# Fitting a nanobody to a DUF7344 protein from Natrinema

The surface covered by the binder was a histidine-rich helical patch, bordered by strand residues and a short loop carrying a glutamate. It belonged to a DUF7344 domain-containing protein from Natrinema, and the binder was a nanobody of 117 residues. All structures and outcomes described here were computed predictions, not laboratory measurements.

Target sequence: MEYETHPPVTDEQTIDTLFALLRNRYRRDVVDILSERESSMPLHDLAAVVATAETGPESDRASTERTHEVAATLHHSHLPKLDDADIVDYDTETHSVTPVRATALAALMRSVENGR

Starting nanobody: QVQLVESGGGLVQSGDSLRLSCTASGRLDDDYFLGWYRQAPGKRRELVADIYSESSIYYADSVKGRFTISRDNTKDTVYLQMNSLKPEDTAVYYCNAYDLNTSEYYWGKGTQVTVSS

This is the structural model for those sequences.
Amino acid sequence: MEYETHPPVTDEQTIDTLFALLRNRYRRDVVDILSERESSMPLHDLAAVVATAETGPESDRASTERTHEVAATLHHSHLPKLDDADIVDYDTETHSVTPVRATALAALMRSVENGR
Amino acid sequence: QVQLVESGGGLVQSGDSLRLSCTASGRLDDDYFLGWYRQAPGKRRELVADIYSESSIYYADSVKGRFTISRDNTKDTVYLQMNSLKPEDTAVYYCNAYDLNTSEYYWGKGTQVTVSS
């Protein structure tokens, strides 16, 4: 009788998948943003934060046009990939993004960025 | 407010083509995702394809290479060209518009597509 037990992630396939996810800046930004949240975030809000991070220290916020381009890229590519790997739960009908394993992946990402 | 009306559904045979149209009653600007979802009996509704711009288009893996989405802004219409239809494409097809400025979304009532063997 098992209760509250989760199977461990398959080591090599999961590791390869996670590093592939981390190769893209937008996916890293999404993971980082959502790692600090416990509730869902609307696509538009997420895209605004990601787009603003892209502009760097020279601008306080991204343009509406750029935010919509980022929203499209997240919706069409990156959120589906993160959802397939159970990093987020992306509801394509409501355009709502919920963290699932974002905290764990963010921790991995930060340990790699810091050297080892 | 946007109202969406689908047309072009029907009964076809495996291997046939069909073109769905969805016309908006309100003027659509460039700040919408426009797309097609489908719901087969006993399944959840799934995103089939949507379009933001000519350079930003999504297709579900199950339809890539067979379906083509396009839009005609002069007619406020989005199209789904469905080629090489299979029985597993049988579903009610819904048009959807998602307003990127307001996060509002609008659904059509759906059009039935049935693909016989």

Residues are numbered sequentially along each chain, with no antibody numbering scheme. In the starting model, the binder's F33 lay against target L43, A72, H75 and H95. Binder D31, Y52, L100 and N101 surrounded target H68, while D50, S56 and Y58 met target H76. From CDR3, Y98 touched target H95 and Y105 touched target T94. The framework residues Y37, R45 and W107 held the target loop at T92 and E93.

Each variant was made from, and compared with, the best design so far, called the parent.

## Y to S at position 58

The binder was changed by Y to S at position 58, in CDR2, and predicted binding was impaired. The tyrosine had rested against target H76, and without it no reliable complex emerged. Serine keeps a hydroxyl but lacks the ring, which suggested that the ring mattered. The parent was kept.

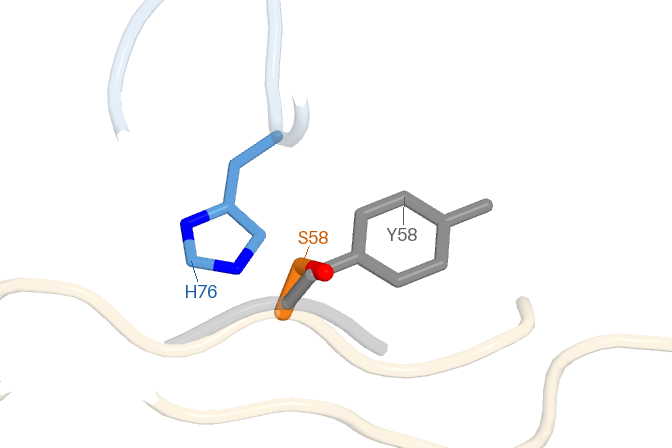
Y to S at position 58 beside target H76, with the old side chain in gray, the new one in orange and target residues in blue. Dashes in these pictures mark polar contacts in a single prediction; only those that persist from model to model count as bonds in the text.

## Y to N at position 58 and N to R at position 101

With Y to N at position 58 and N to R at position 101, predicted engagement was far worse than the parent's. The changes removed the ring beside target H76 and replaced the CDR3 hydrogen-bond partner of target H68 with a long, charged side chain. The binder's placement became uncertain, and the two effects could not be separated.

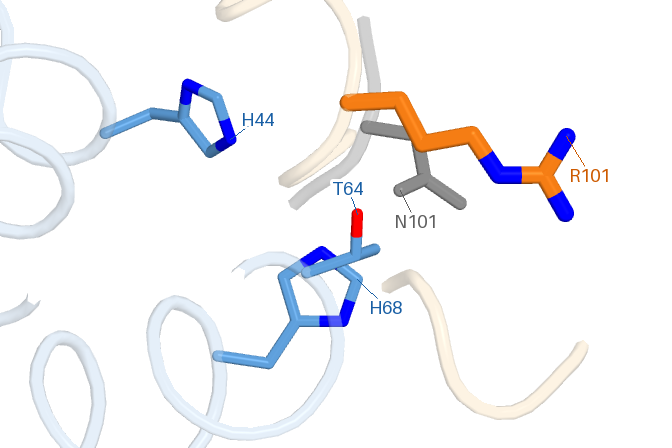
N to R at position 101, with target H44, T64 and H68.

## D to R at position 50 and L to H at position 100

On changing D to R at position 50 and L to H at position 100, predicted binding deteriorated sharply. In the parent, D50 of CDR2 hydrogen-bonded to target H75 and H76, and L100 of CDR3 lay against target H68. No dependable model of the variant's complex was obtained. A carboxylate suits histidine donors, so reversing its charge was a plausible cause, though the more polar residue at 100 may have contributed.

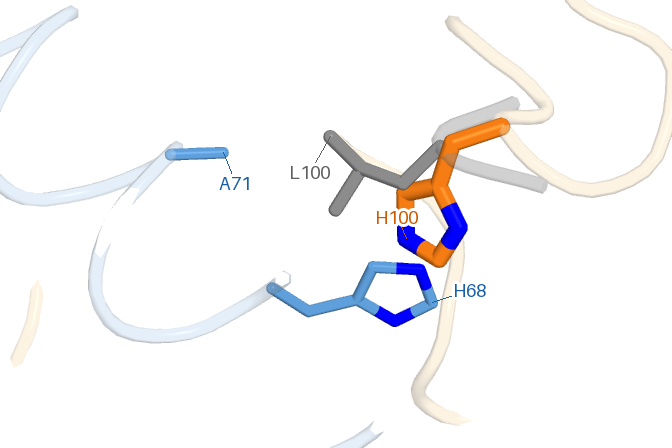
L to H at position 100, laid onto the parent's pose, with target H68 and A71.

## Y to H at position 105

The predicted outcome of Y to H at position 105 was essentially no change. This CDR3 residue traded its contact with target T94 for a hydrogen bond to the backbone of target E93. Binder F33, L47 and Y58 gained contacts with target H76, T92 and P80, respectively, while R45 and W107 lost their packing against E93. Gains and losses apparently balanced, and the parent stayed.

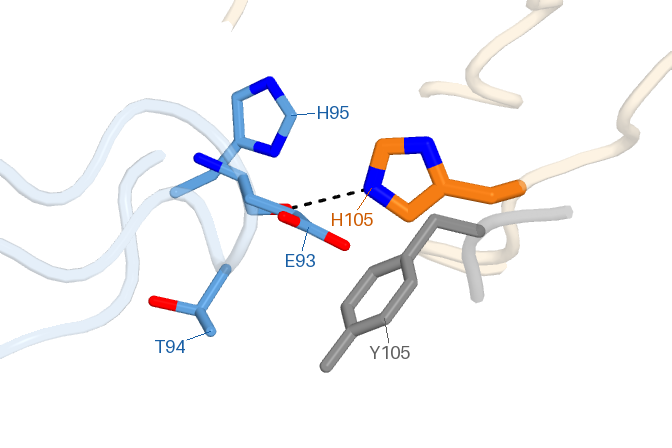
Y to H at position 105, with target E93, T94 and H95.

## Y to S at position 52

Changing Y to S at position 52 left the predicted hold on the target much looser. This CDR2 tyrosine had spanned target H68 and A72, a turn apart on the helix. Serine was probably too short to cover that surface, and the binder could no longer be placed with confidence.

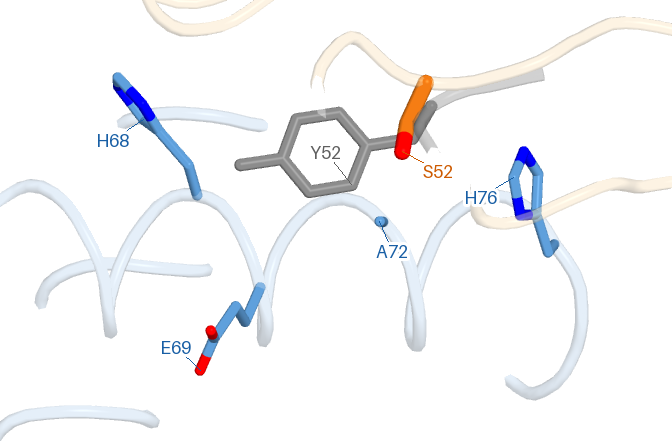
Y to S at position 52, laid onto the parent's pose, with target H68, E69, A72 and H76.

## S to G at position 103

For S to G at position 103, the prediction was that binding improved. Both the serine and the glycine only grazed target H44. The gain appeared elsewhere in CDR3, where Y98 now touched target L43 and hydrogen-bonded to the backbone of H44. Glycine permits backbone angles that other residues resist, and may have let the loop settle closer. This variant became the parent.

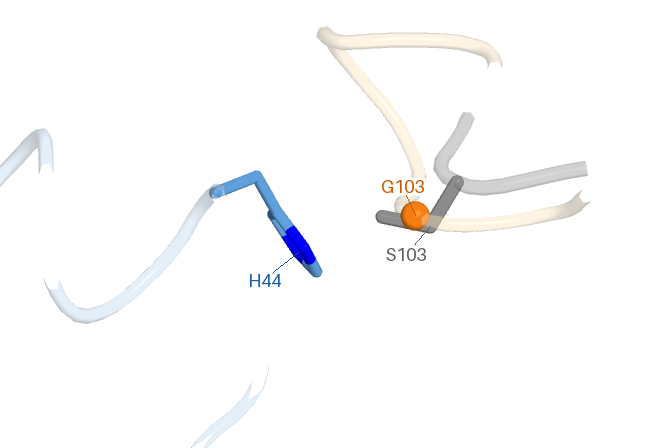
S to G at position 103, with target H44.

## F to G at position 33

Changing F to G at position 33, in CDR1, severely impaired predicted binding. In the parent, the ring sat among target L43, A71, A72, H75 and H95. Removing it presumably left a cavity in the middle of the interface, and no convincing complex was found.

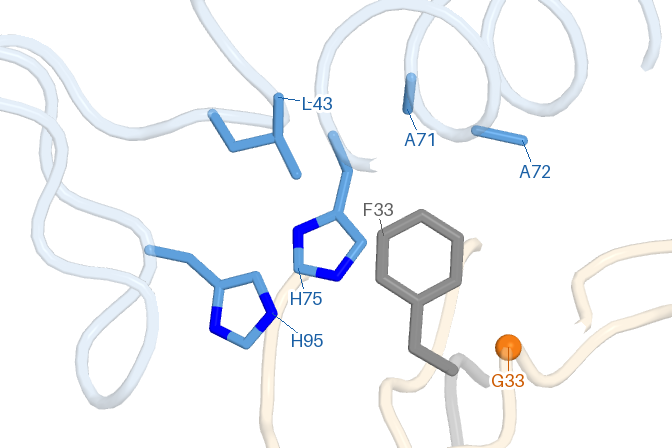
F to G at position 33, with target L43, A71, A72, H75 and H95.

## F to Y at position 33 and Y to S at position 58

With F to Y at position 33 and Y to S at position 58, the target was predicted to be engaged far less well. One change added a hydroxyl to the enclosed CDR1 ring, and the other removed the ring beside target H76. The binding geometry was left unresolved. Serine at 58 had already cost something alone, so the loss could not be assigned to position 33.

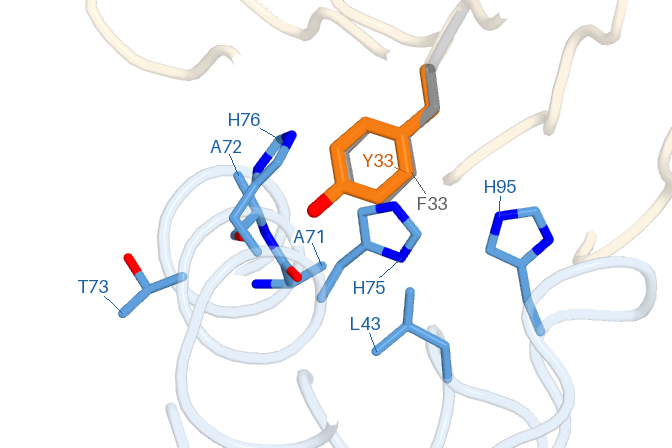
F to Y at position 33, with target L43, A71, A72, T73, H75, H76 and H95.

## F to L at position 33 and Y to I at position 52

After F to L at position 33 and Y to I at position 52, predicted binding deteriorated. The leucine kept target H75 and H95 but lost L43, A71 and A72, and the isoleucine kept target A72 but lost H68. Binder D31 also lost its hydrogen bond to H68, and Y37 its packing against target E93. A new bond from the G103 backbone to target H44 did not compensate. Together, the branched side chains seemed to cover less than the rings had.

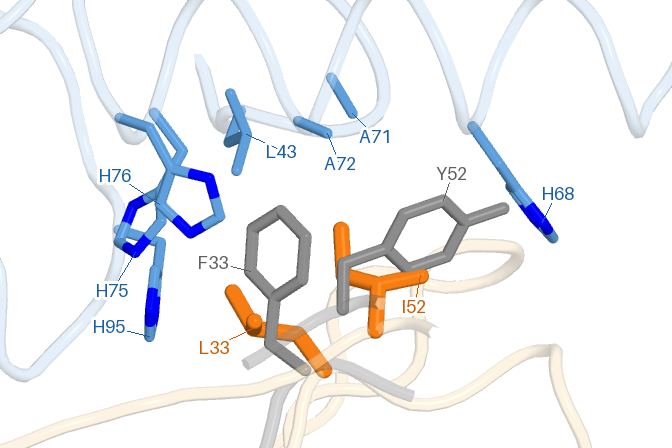
F to L at position 33 and Y to I at position 52, with target L43, H68, A71, A72, H75, H76 and H95.

## S to Y at position 56 and Y to N at position 105

The predicted outcome of S to Y at position 56 and Y to N at position 105 was an improvement. In CDR2, position 56 gave up a hydrogen bond to target H76 and laid its new ring against target E69 and A72. Position 105 exchanged contact with target T94 for a hydrogen bond to target H95. Binder D31 lost its bond to target H68. Wider coverage of the helix, the new polar contact or both may have helped, and both changes were carried forward.

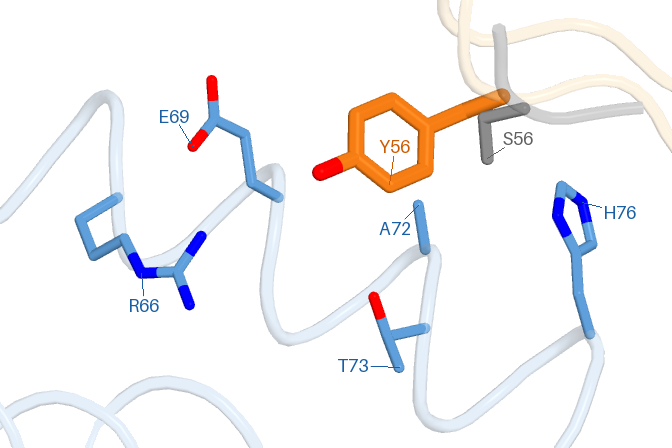
S to Y at position 56, with target R66, E69, A72, T73 and H76.

## F to N at position 33 and L to W at position 100

Changing F to N at position 33 and L to W at position 100 left the predicted hold far looser. The asparagine only brushed target H75 and H76. The tryptophan kept target H68 and spread onto L43, A71 and A72, which F33 had covered, while binder N105 gained a bond to the backbone of target E93. A large ring arriving from CDR3 apparently could not stand in for the one in CDR1, although it may also have carried its own cost.

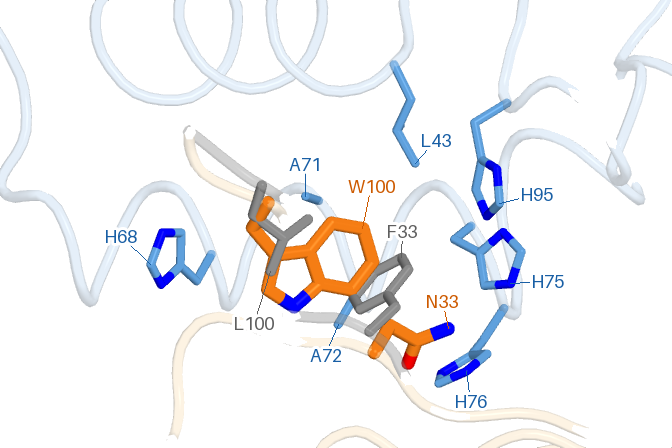
L to W at position 100 and F to N at position 33, with target L43, H68, A71, A72, H75, H76 and H95.

## Y to E at position 98 and N to G at position 101

For Y to E at position 98 and N to G at position 101, the prediction was a steep decline in binding. Binder Y98 had touched target L43 and H95 and hydrogen-bonded to H44, while N101 had bonded to target H68. The variant had no trustworthy docked structure. A charge beside the nonpolar L43, the missing amide at 101 or both could have been responsible.

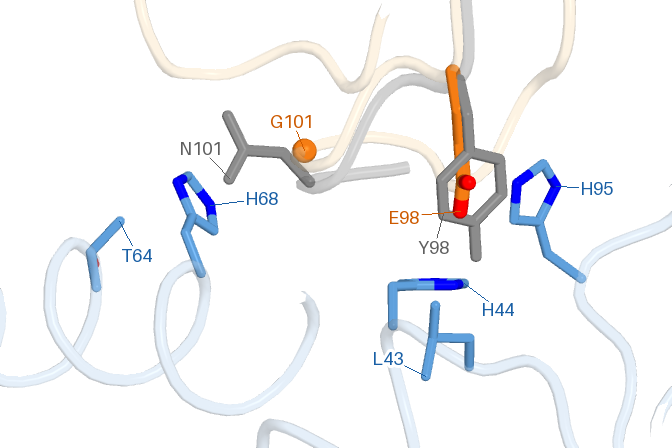
Y to E at position 98 and N to G at position 101, laid onto the parent's pose, with target L43, H44, T64, H68 and H95.

## F to Y at position 33

Changing F to Y at position 33, this time alone, greatly impaired predicted binding. The tyrosine hydrogen-bonded to the backbone of target A71 and A72 and touched A72, H75 and H76, but lost the packing against L43 and A71. Backbone groups in a helix are mostly satisfied already, so the new bonds may have added little while the hydroxyl displaced the ring.

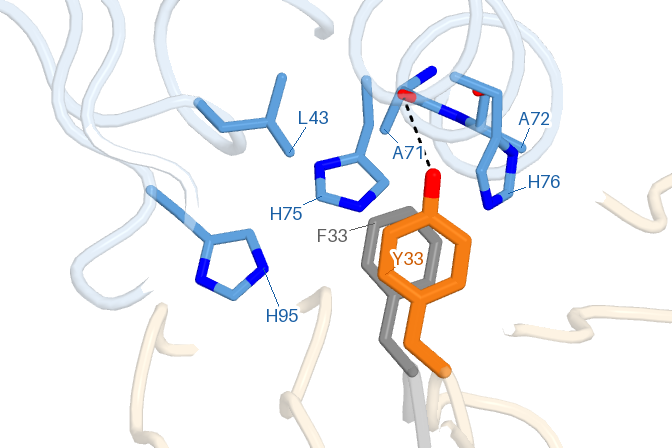
F to Y at position 33, with target L43, A71, A72, H75, H76 and H95.

## D to P at position 50 and I to H at position 57

With D to P at position 50 and I to H at position 57, predicted engagement fell far below the parent's, and the complex was poorly defined. Proline could not replace the aspartate's hydrogen bonds to target H75 and H76, and may have distorted the strand. Binder I57 had only skimmed H76, making position 50 the likelier, though unproven, cause.

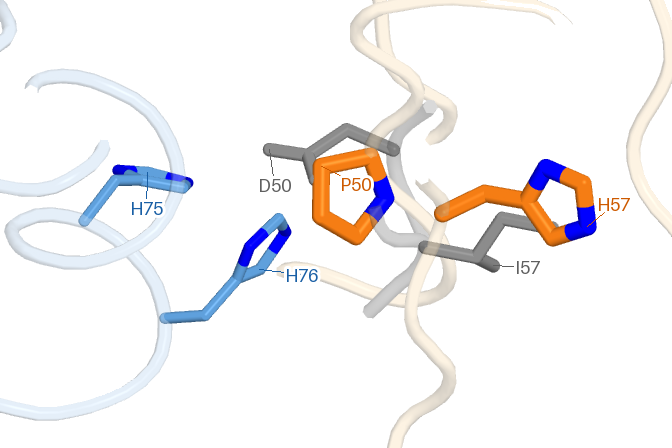
D to P at position 50 and I to H at position 57, with target H75 and H76.

## L to I at position 100 and T to A at position 102

Following L to I at position 100 and T to A at position 102, predicted binding weakened. Isoleucine still touched target H68, but position 102 lost its backbone hydrogen bond to target H44, and binder Y98 lost target L43. Since alanine has the same backbone groups as threonine, the lost bond suggested a shift of CDR3, which either change could have caused.

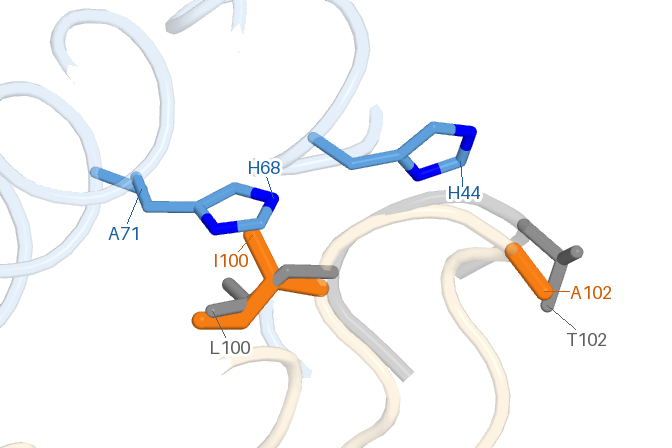
L to I at position 100 and T to A at position 102, with target H44, H68 and A71.

## Y to R at position 56 and Y to W at position 98

The predicted outcome of Y to R at position 56 and Y to W at position 98 was stronger engagement. The arginine kept contact with target A72 and formed a salt bridge with target E69. The tryptophan gave up the hydrogen bonds to target H44, but kept L43 and H95 and added H75. Binder F33 moved from target L43 and A71 toward H76, and Y52 gained a hydrogen bond to target H68. Charge pairing and a broader ring were both plausible benefits, and both changes entered the new parent.

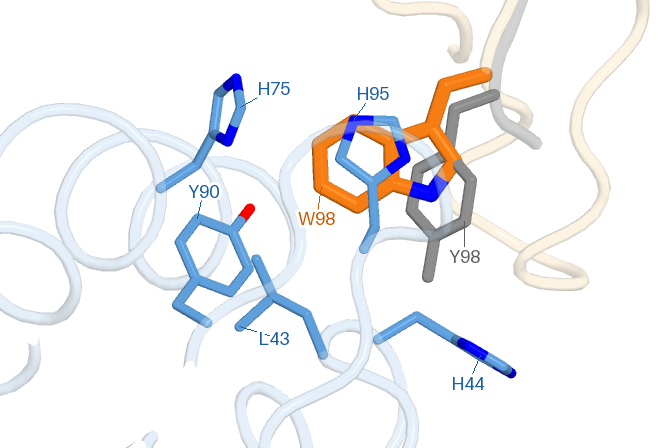
Y to W at position 98, with target L43, H44, H75, Y90 and H95.

## F to L at position 33

Changing F to L at position 33 by itself left the predicted hold much looser. Phenylalanine had touched target A72, H75 and H76, whereas leucine made no lasting contact, and binder R56 lost A72 as well. Hydrophobicity alone appeared insufficient here without the reach and flat face of the ring.

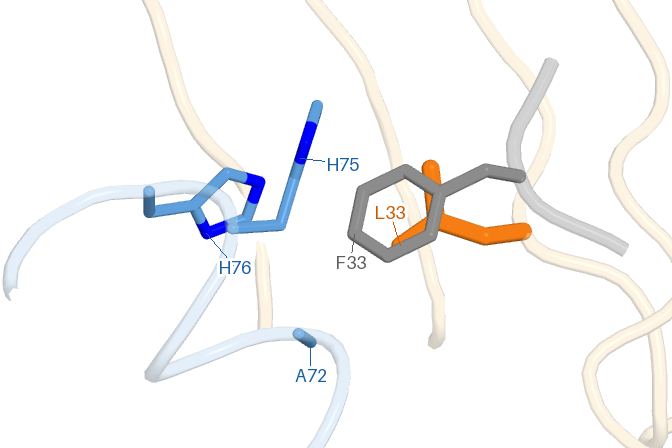
F to L at position 33, with target A72, H75 and H76.

## N to L at position 105

For N to L at position 105, the prediction was that binding deteriorated. Leucine replaced the hydrogen bond to target H95 with packing against T94 and H95. Binder L47, D50 and W98 gained contacts with target H75, H76 and A71, respectively. However, F33 lost H75, D50 lost its hydrogen bond to H75, and Y37 lost its bond to the backbone of target T92. The added packing seemed not to repay these losses, and the asparagine stayed.

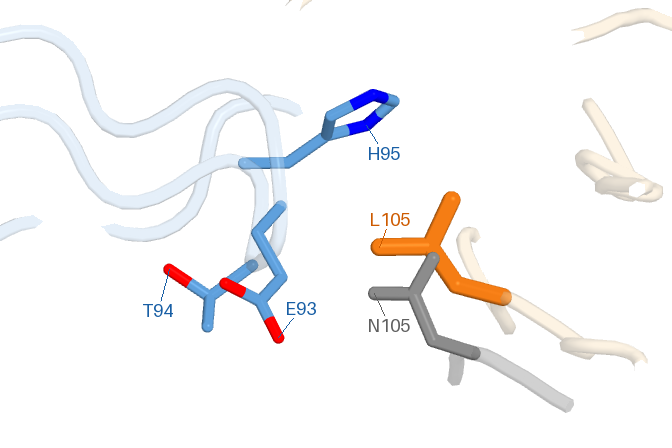
N to L at position 105, with target E93, T94 and H95.

## F to T at position 33 and G to T at position 103

Changing F to T at position 33 and G to T at position 103 badly impaired predicted binding, leaving no well-defined complex. The first change removed the ring from target A72, H75 and H76, and the second probably stiffened CDR3 near target H44. Earlier results at position 33 suggested that losing the ring could have been enough.

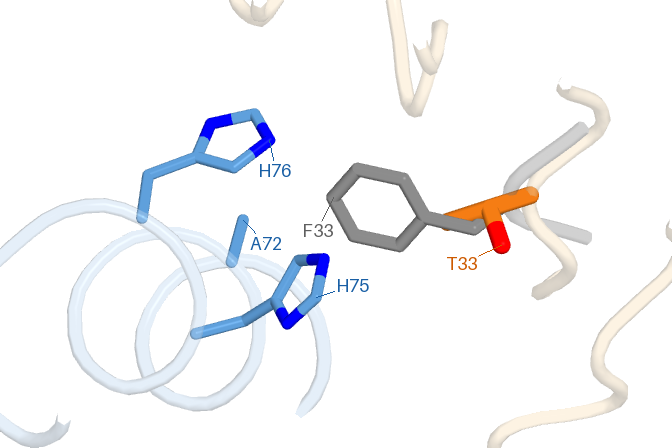
F to T at position 33, laid onto the parent's pose, with target A72, H75 and H76.

## The resulting design

The best design carried S to R at position 56, Y to W at position 98, S to G at position 103 and Y to N at position 105. It was predicted to bind far better than the starting nanobody, and its interface was modelled with confidence.

Final nanobody: QVQLVESGGGLVQSGDSLRLSCTASGRLDDDYFLGWYRQAPGKRRELVADIYSESRIYYADSVKGRFTISRDNTKDTVYLQMNSLKPEDTAVYYCNAWDLNTGENYWGKGTQVTVSS

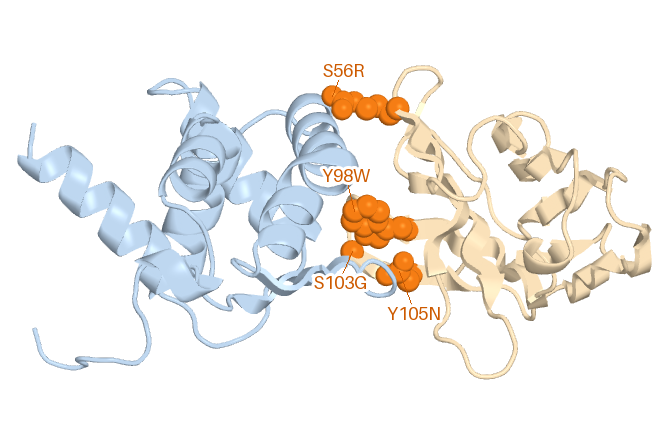
The final complex, with the target in pale blue, the binder in pale orange and the side chains that differ from the start as orange spheres.

## What the target wants from a binder

The predictions favored aromatic coverage of the histidine-rich helix. The clearest preference was for phenylalanine at binder position 33, against target A72, H75 and H76: every variant that replaced it fared worse, even with tyrosine or leucine alone. Tyrosines were favored at 52, beside target H68, and at 58, beside H76. The best design also had tryptophan at 98, spanning target L43, H75 and H95.

Around these rings, the models favored matched polar partners: aspartate at 50 for target H75 and H76, arginine at 56 for E69, asparagine at 101 for H68, and asparagine over leucine at 105 for H95. Glycine at 103 appeared to help CDR3 settle, with L100 and T102 retained beside target H68 and H44. The evidence for positions 50, 56, 98 and 100 to 102 came only from paired changes. Framework Y37, R45 and W107 held the target loop at T92 and E93 but were never varied.

The predictions argued against shrinking the aromatic side chains, adding polarity at 33 or removing the carboxylate at 50. They also argued against judging a change by its new contacts alone, since several variants gained contacts while disturbing existing ones and were predicted to bind less well.